A binder that settles against a helical surface has to accommodate whatever the helices turn outward. On the Smr domain-containing protein of an uncultured Gammaproteobacteria bacterium, that means carboxylates, amides and aromatic rings side by side, each with its own demands. The starting design, an 88-residue minibinder, meets this mixed surface mainly with the side chains of its β-strands.

Target sequence: MRYTKSGISGKMMNKMKRGHIDNVSELDLHGYTIKQTCEALSEFIYREQFEQFVRIIHGKGYRSDNKMSVLKTQVVNFLQQHPQVLAFHSCPPKDGGTGAIFALLKQ

Starting binder: GSYTVRKPTDGKTPDEVVADLIEEVKKKEKVLDYKVRSMENKKKGSQNFLVIFNILDDEKDELYALAFVIKISKDGIAEASFFRMNIN

None of these binders has been made or assayed, and every structure and binding effect is a prediction. Each candidate is built from the working design, the best found so far, and compared with it. All substitutions are in the binder.

Provided R37→W is present, the binder's hold on the target is predicted to loosen. On the second strand, the arginine forms a salt bridge with target E43 and lies against target Y46. Tryptophan yields no reliable model of the complex, possibly because its bulky indole cannot serve both neighbors.

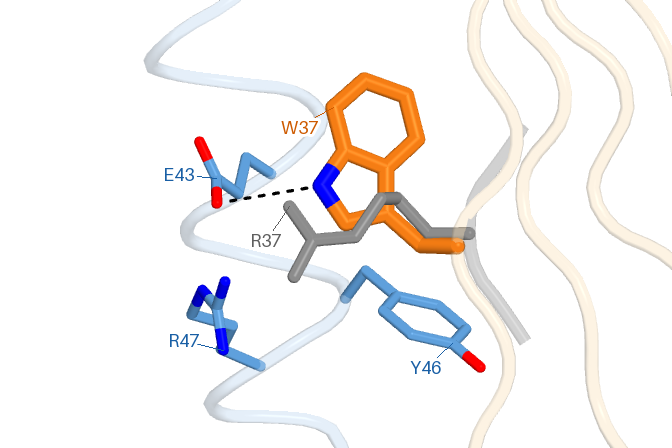
R37→W beside target E43, Y46 and R47, with the old side chain in gray, the new one in orange and target residues in blue. Each close-up shows one of several predicted models, with close polar atoms joined by dashes; the discussion ignores those that don't recur across predictions.

With N48→D, the modelled complex seems more loosely bound. This third-strand asparagine hydrogen-bonds to target Q49 and makes a backbone hydrogen bond with target Y46. Aspartate keeps the shape but trades a hydrogen-bond donor for a negative charge. Either change could be responsible, and the candidate's placement is too uncertain to say which.

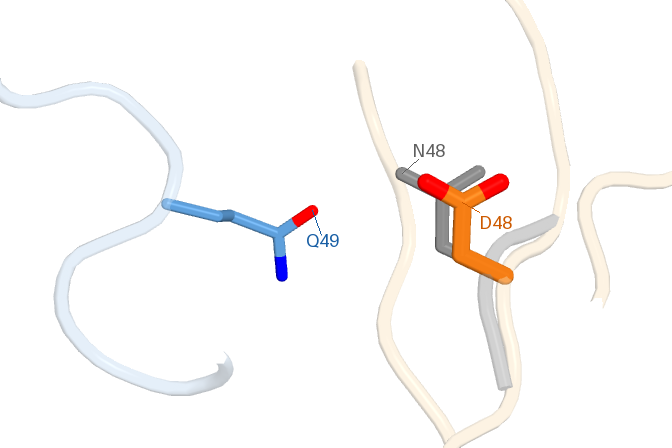
N48→D near target Q49, with the variant laid onto the earlier design's pose.

For K35→E, predicted affinity is greatly diminished. The binder's lysine, on the second strand, forms salt bridges with target E39 and E43. No dependable pose emerges for glutamate, but reversing the charge here probably turns attraction into repulsion.

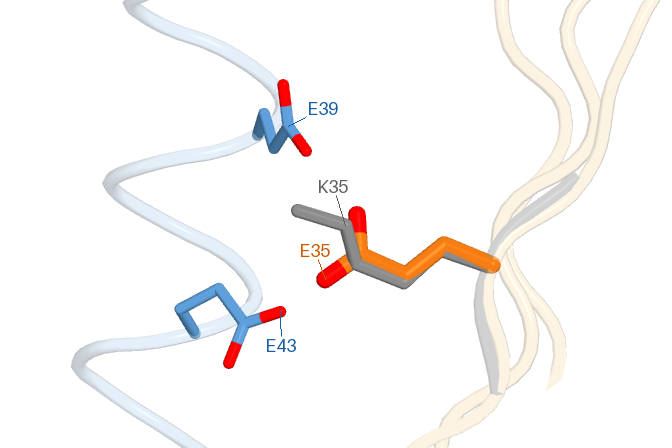
K35→E near target E39 and E43, superposed on the earlier design's pose.

Computed binding, given V69→R, drops sharply. The fourth-strand valine rests on target P83, a small nonpolar contact. A long, charged arginine is presumably hard to house against a proline ring, and the binder no longer docks convincingly.

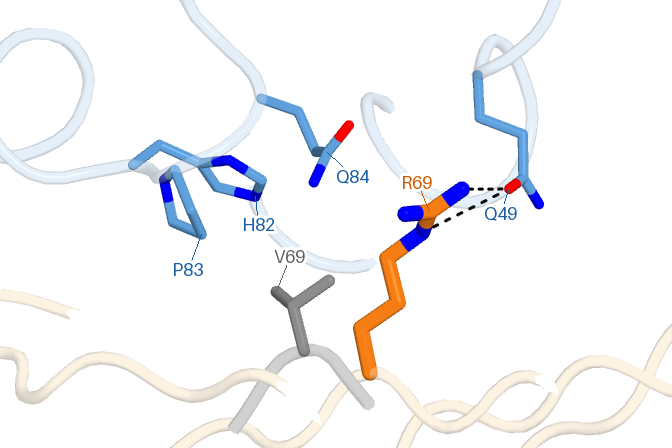
V69→R among target Q49, H82, P83 and Q84.

Provided N48→W is present, the hold is expected to weaken. Tryptophan replaces the small amide that bonds to target Q49 with a large fused ring system. It may be too bulky, though there is no trustworthy pose in which to check.

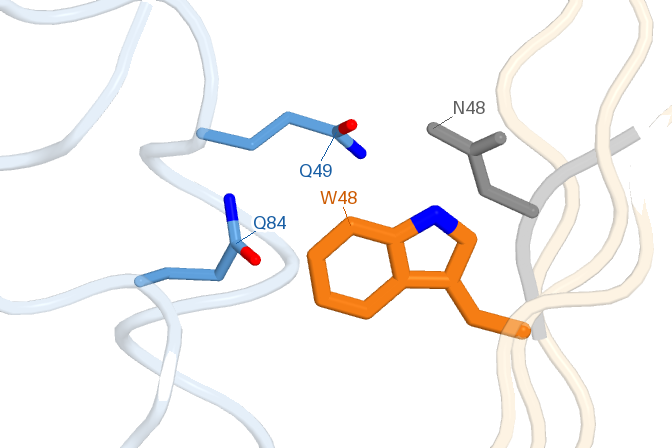
N48→W beside target Q49 and Q84.

With F83→S, the predicted complex seems far more loosely bound. From the fifth strand, the phenylalanine nestles among target F78, Q81, H82 and P83. Serine is too small and polar to cover that surface, which likely explains why no well-defined complex remains.

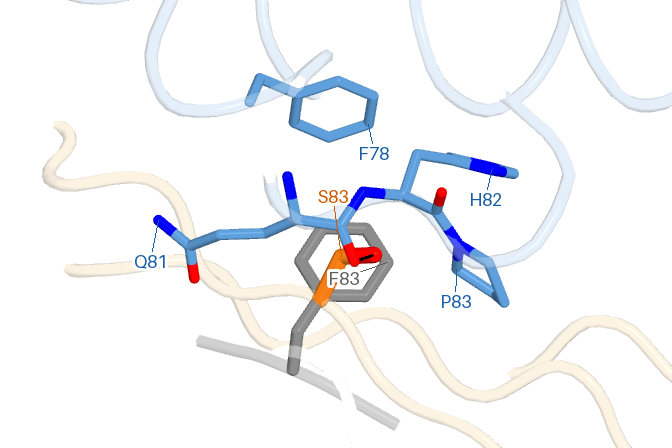
F83→S facing target F78, Q81, H82 and P83.

The predicted affinity of S38→E falls far below that of the working design. This second-strand serine only grazes target Y46, and the glutamate candidate cannot be placed reliably. So faint a contact does not account for so large a loss.

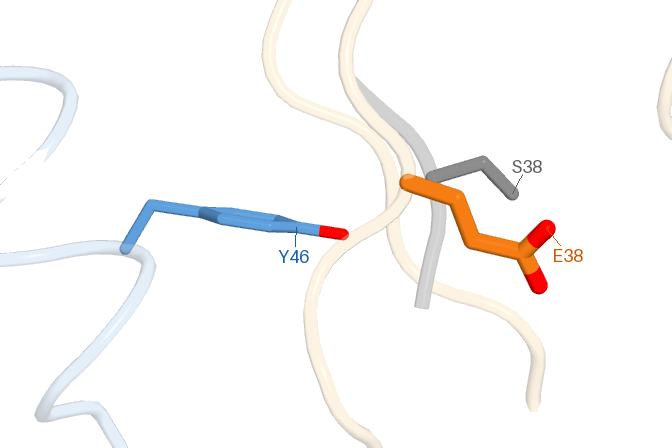
S38→E near target Y46, overlaid on the earlier design's pose.

Modelled binding, given N48→H, rises. Histidine keeps the hydrogen bond to target Q49 and the backbone bond with target Y46, and adds close packing against target Q49 and F50. A compact, polar ring seems to offer extra surface without giving up what the amide does.

The interface also shifts elsewhere. Binder R37 gains a backbone hydrogen bond with target Y46, while binder M39 and V69 reach target Q49 and Q84, respectively. Binder I52 leaves target S42, binder M85 leaves target Q74, and binder R84 loses its backbone bond with target Q81. This candidate becomes the working design.

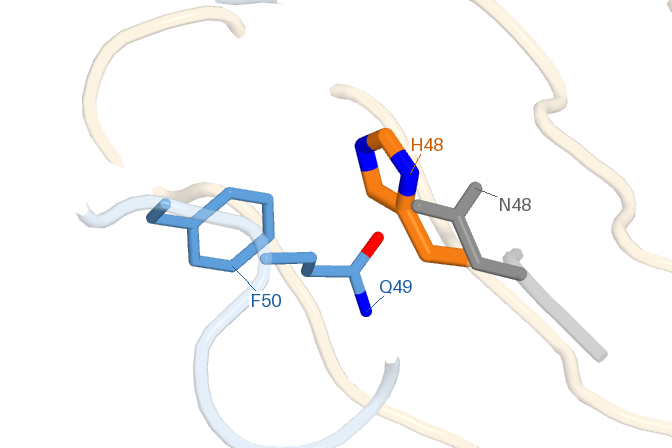
N48→H beside target Q49 and F50.

Provided L50→E is present, the computed hold loosens. The third-strand leucine lies across target S42, E43 and Y46. Glutamate hydrogen-bonds to S42 and still touches Y46, but binder K35 and R37 both lose their salt bridges with target E43, and binder M85 parts from target C38. A new salt bridge from binder E79 to target K106 does not compensate. The added carboxylate plausibly repels E43 and upsets the charge pairing around it.

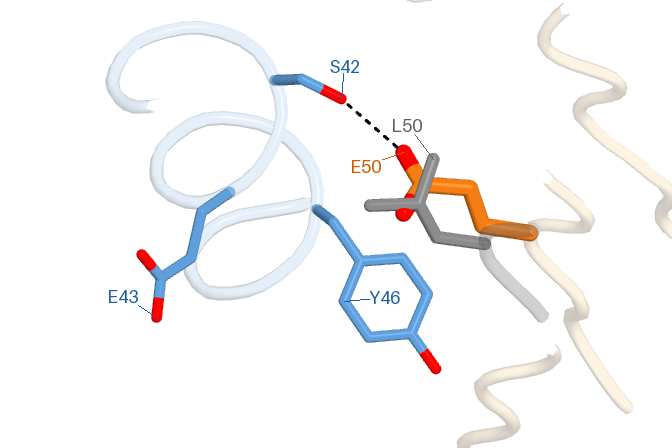
L50→E facing target S42, E43 and Y46.

With K27→S, the modelled complex seems about as tightly bound as before. The position lies in the binder's first helix, where neither side chain makes lasting contact with the target.

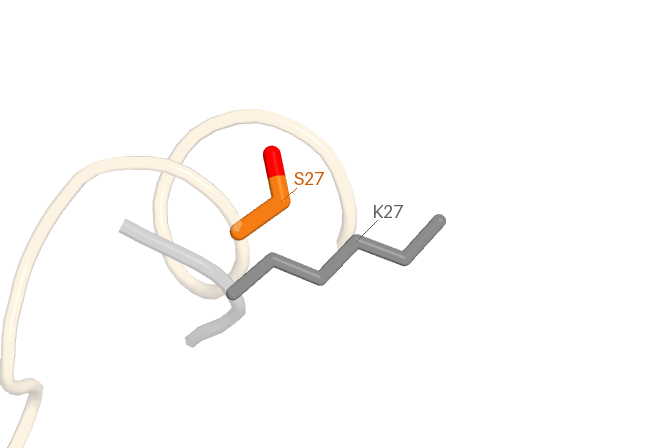
K27→S, with no target residue close enough to be drawn.

For K60→E, predicted affinity is essentially retained. Neither residue engages the target from this loop. The same charge reversal that is so costly at binder position 35 seems harmless without a partner nearby.

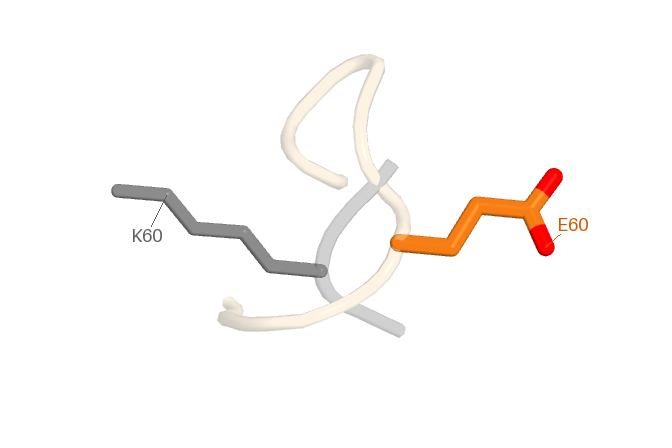
K60→E, with no target residue in drawing range.

Computed binding, given A67→I, rises markedly. The fourth-strand alanine has no persistent target contact, whereas isoleucine just brushes target C38, S42 and F78. Binder I52 returns to target S42, and binder R84 recovers its backbone hydrogen bond with target Q81. Binder K35 now lies against target E39 but gives up its salt bridge with target E43.

The direct contacts are light for such a gain. Isoleucine is β-branched and well suited to strands, so it may fill spare room and steady the neighboring side chains. It joins H48 in the working design.

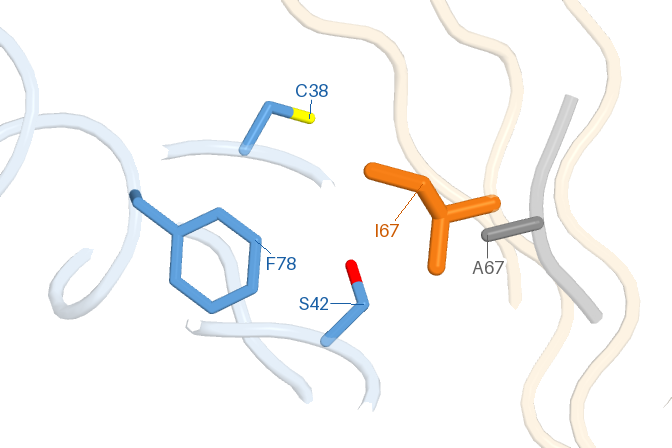
A67→I facing target C38, S42 and F78.

Provided I87→V is present, the predicted hold stays much the same. Both residues, in the binder's terminal loop, lean on target K35 and C38, so the extra carbon of isoleucine appears dispensable. The working design keeps I87.

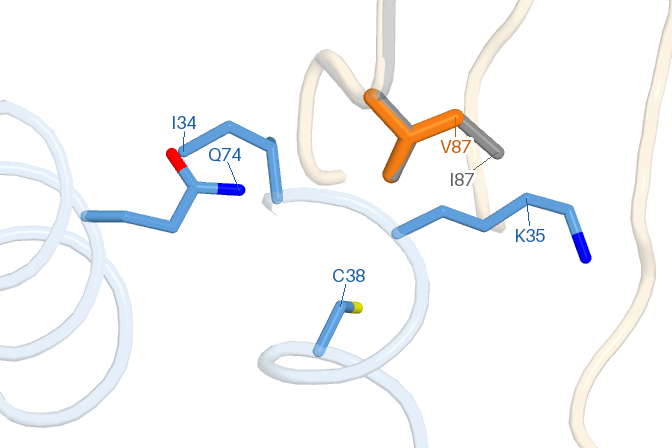
I87→V among target I34, K35, C38 and Q74.

With K44→Y, the computed complex seems just as tightly bound. The loop lysine makes only glancing contact with target Q107, and tyrosine finds no steady partner, so little is lost or gained.

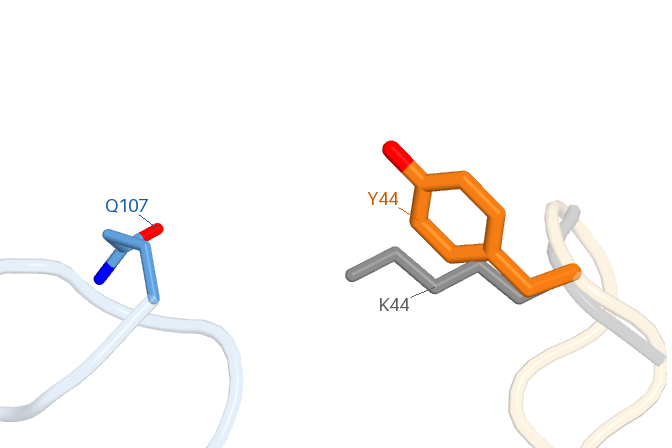
K44→Y near target Q107.

The predicted affinity of R37→H roughly matches that of the working design. Histidine replaces the salt bridge to target E43 with a hydrogen bond and close packing, and preserves both the packing and the backbone bond with target Y46. Meanwhile, binder K35 resumes its salt bridge with E43, which may offset the lost charge. Position 37 thus tolerates a small polar ring, although tryptophan fares worse in the starting design. The working design retains arginine.

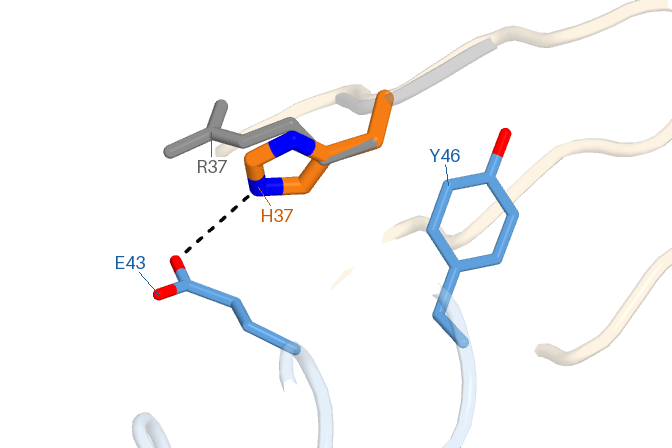
R37→H beside target E43 and Y46.

Modelled binding, given H48→W, drops. Tryptophan keeps the backbone bond with target Y46 and still lies against target Q49, but loses the hydrogen bond to Q49 and the contact with target F50. Binder K35 and V69 also lose their packing with target E39 and Q84, respectively. Firmer contact between binder I67 and target C38, and a hydrogen bond from binder K71 to target Q84, do not make up the difference. Tryptophan trails both asparagine and histidine here, which suggests that fit and hydrogen bonding matter more than ring area.

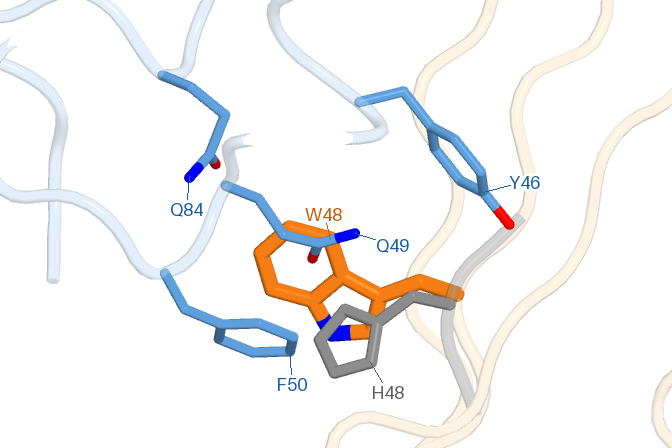
H48→W among target Y46, Q49, F50 and Q84.

Provided G1→Q is present, the binder is expected to hold about as well as before. The N-terminal glycine skims target Q80 and Q81. Glutamine makes a backbone hydrogen bond with Q81, but binder S2 loses contact with target P83, and the two changes may cancel. The substitution is not carried forward.

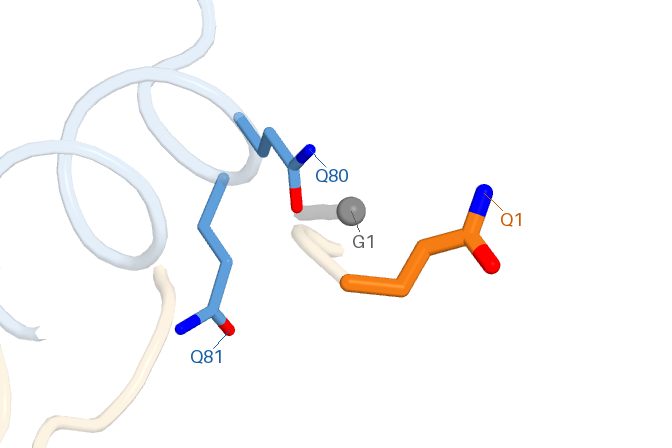
G1→Q near target Q80 and Q81.

The best design overall is N48→H + A67→I. It is predicted to bind far better than the starting design, and its interface is modelled with confidence.

Final binder: GSYTVRKPTDGKTPDEVVADLIEEVKKKEKVLDYKVRSMENKKKGSQHFLVIFNILDDEKDELYALIFVIKISKDGIAEASFFRMNIN

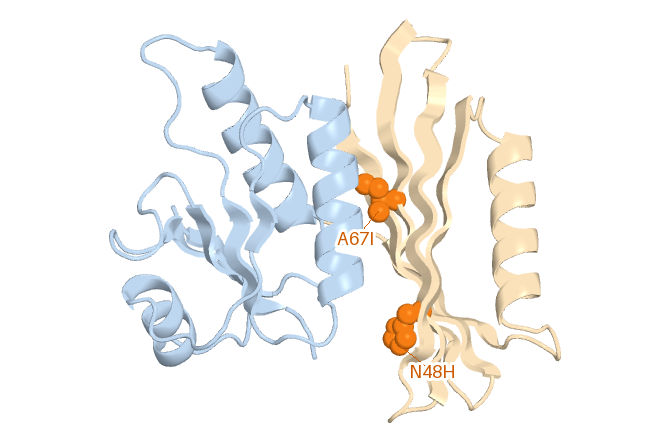
The whole final complex, with the target in pale blue, the binder in pale orange and the side chains of N48→H + A67→I as orange spheres.

Against target E39 and E43, the predictions favor a positive side chain at binder position 35 and arginine or histidine at 37. Target Y46 is a hub, making backbone hydrogen bonds with binder positions 37, 38, 39 and 48 and lying against binder R37, M39 and L50. Beside target Q49 and F50, the preferred residue at binder position 48 is histidine, a compact ring that can both pack and hydrogen-bond.

Along the surface from target C38 and S42 to F78 and P83, the predictions favor nonpolar side chains on the binder: leucine at 50, isoleucine at 67, valine at 69, phenylalanine at 83, and isoleucine or valine at 87. They disfavor acidic residues at binder positions 35, 38, 48 and 50, tryptophan at 37 or 48, arginine at 69 and serine at 83. The substitutions tried at peripheral binder positions 1, 27, 44 and 60 make little predicted difference.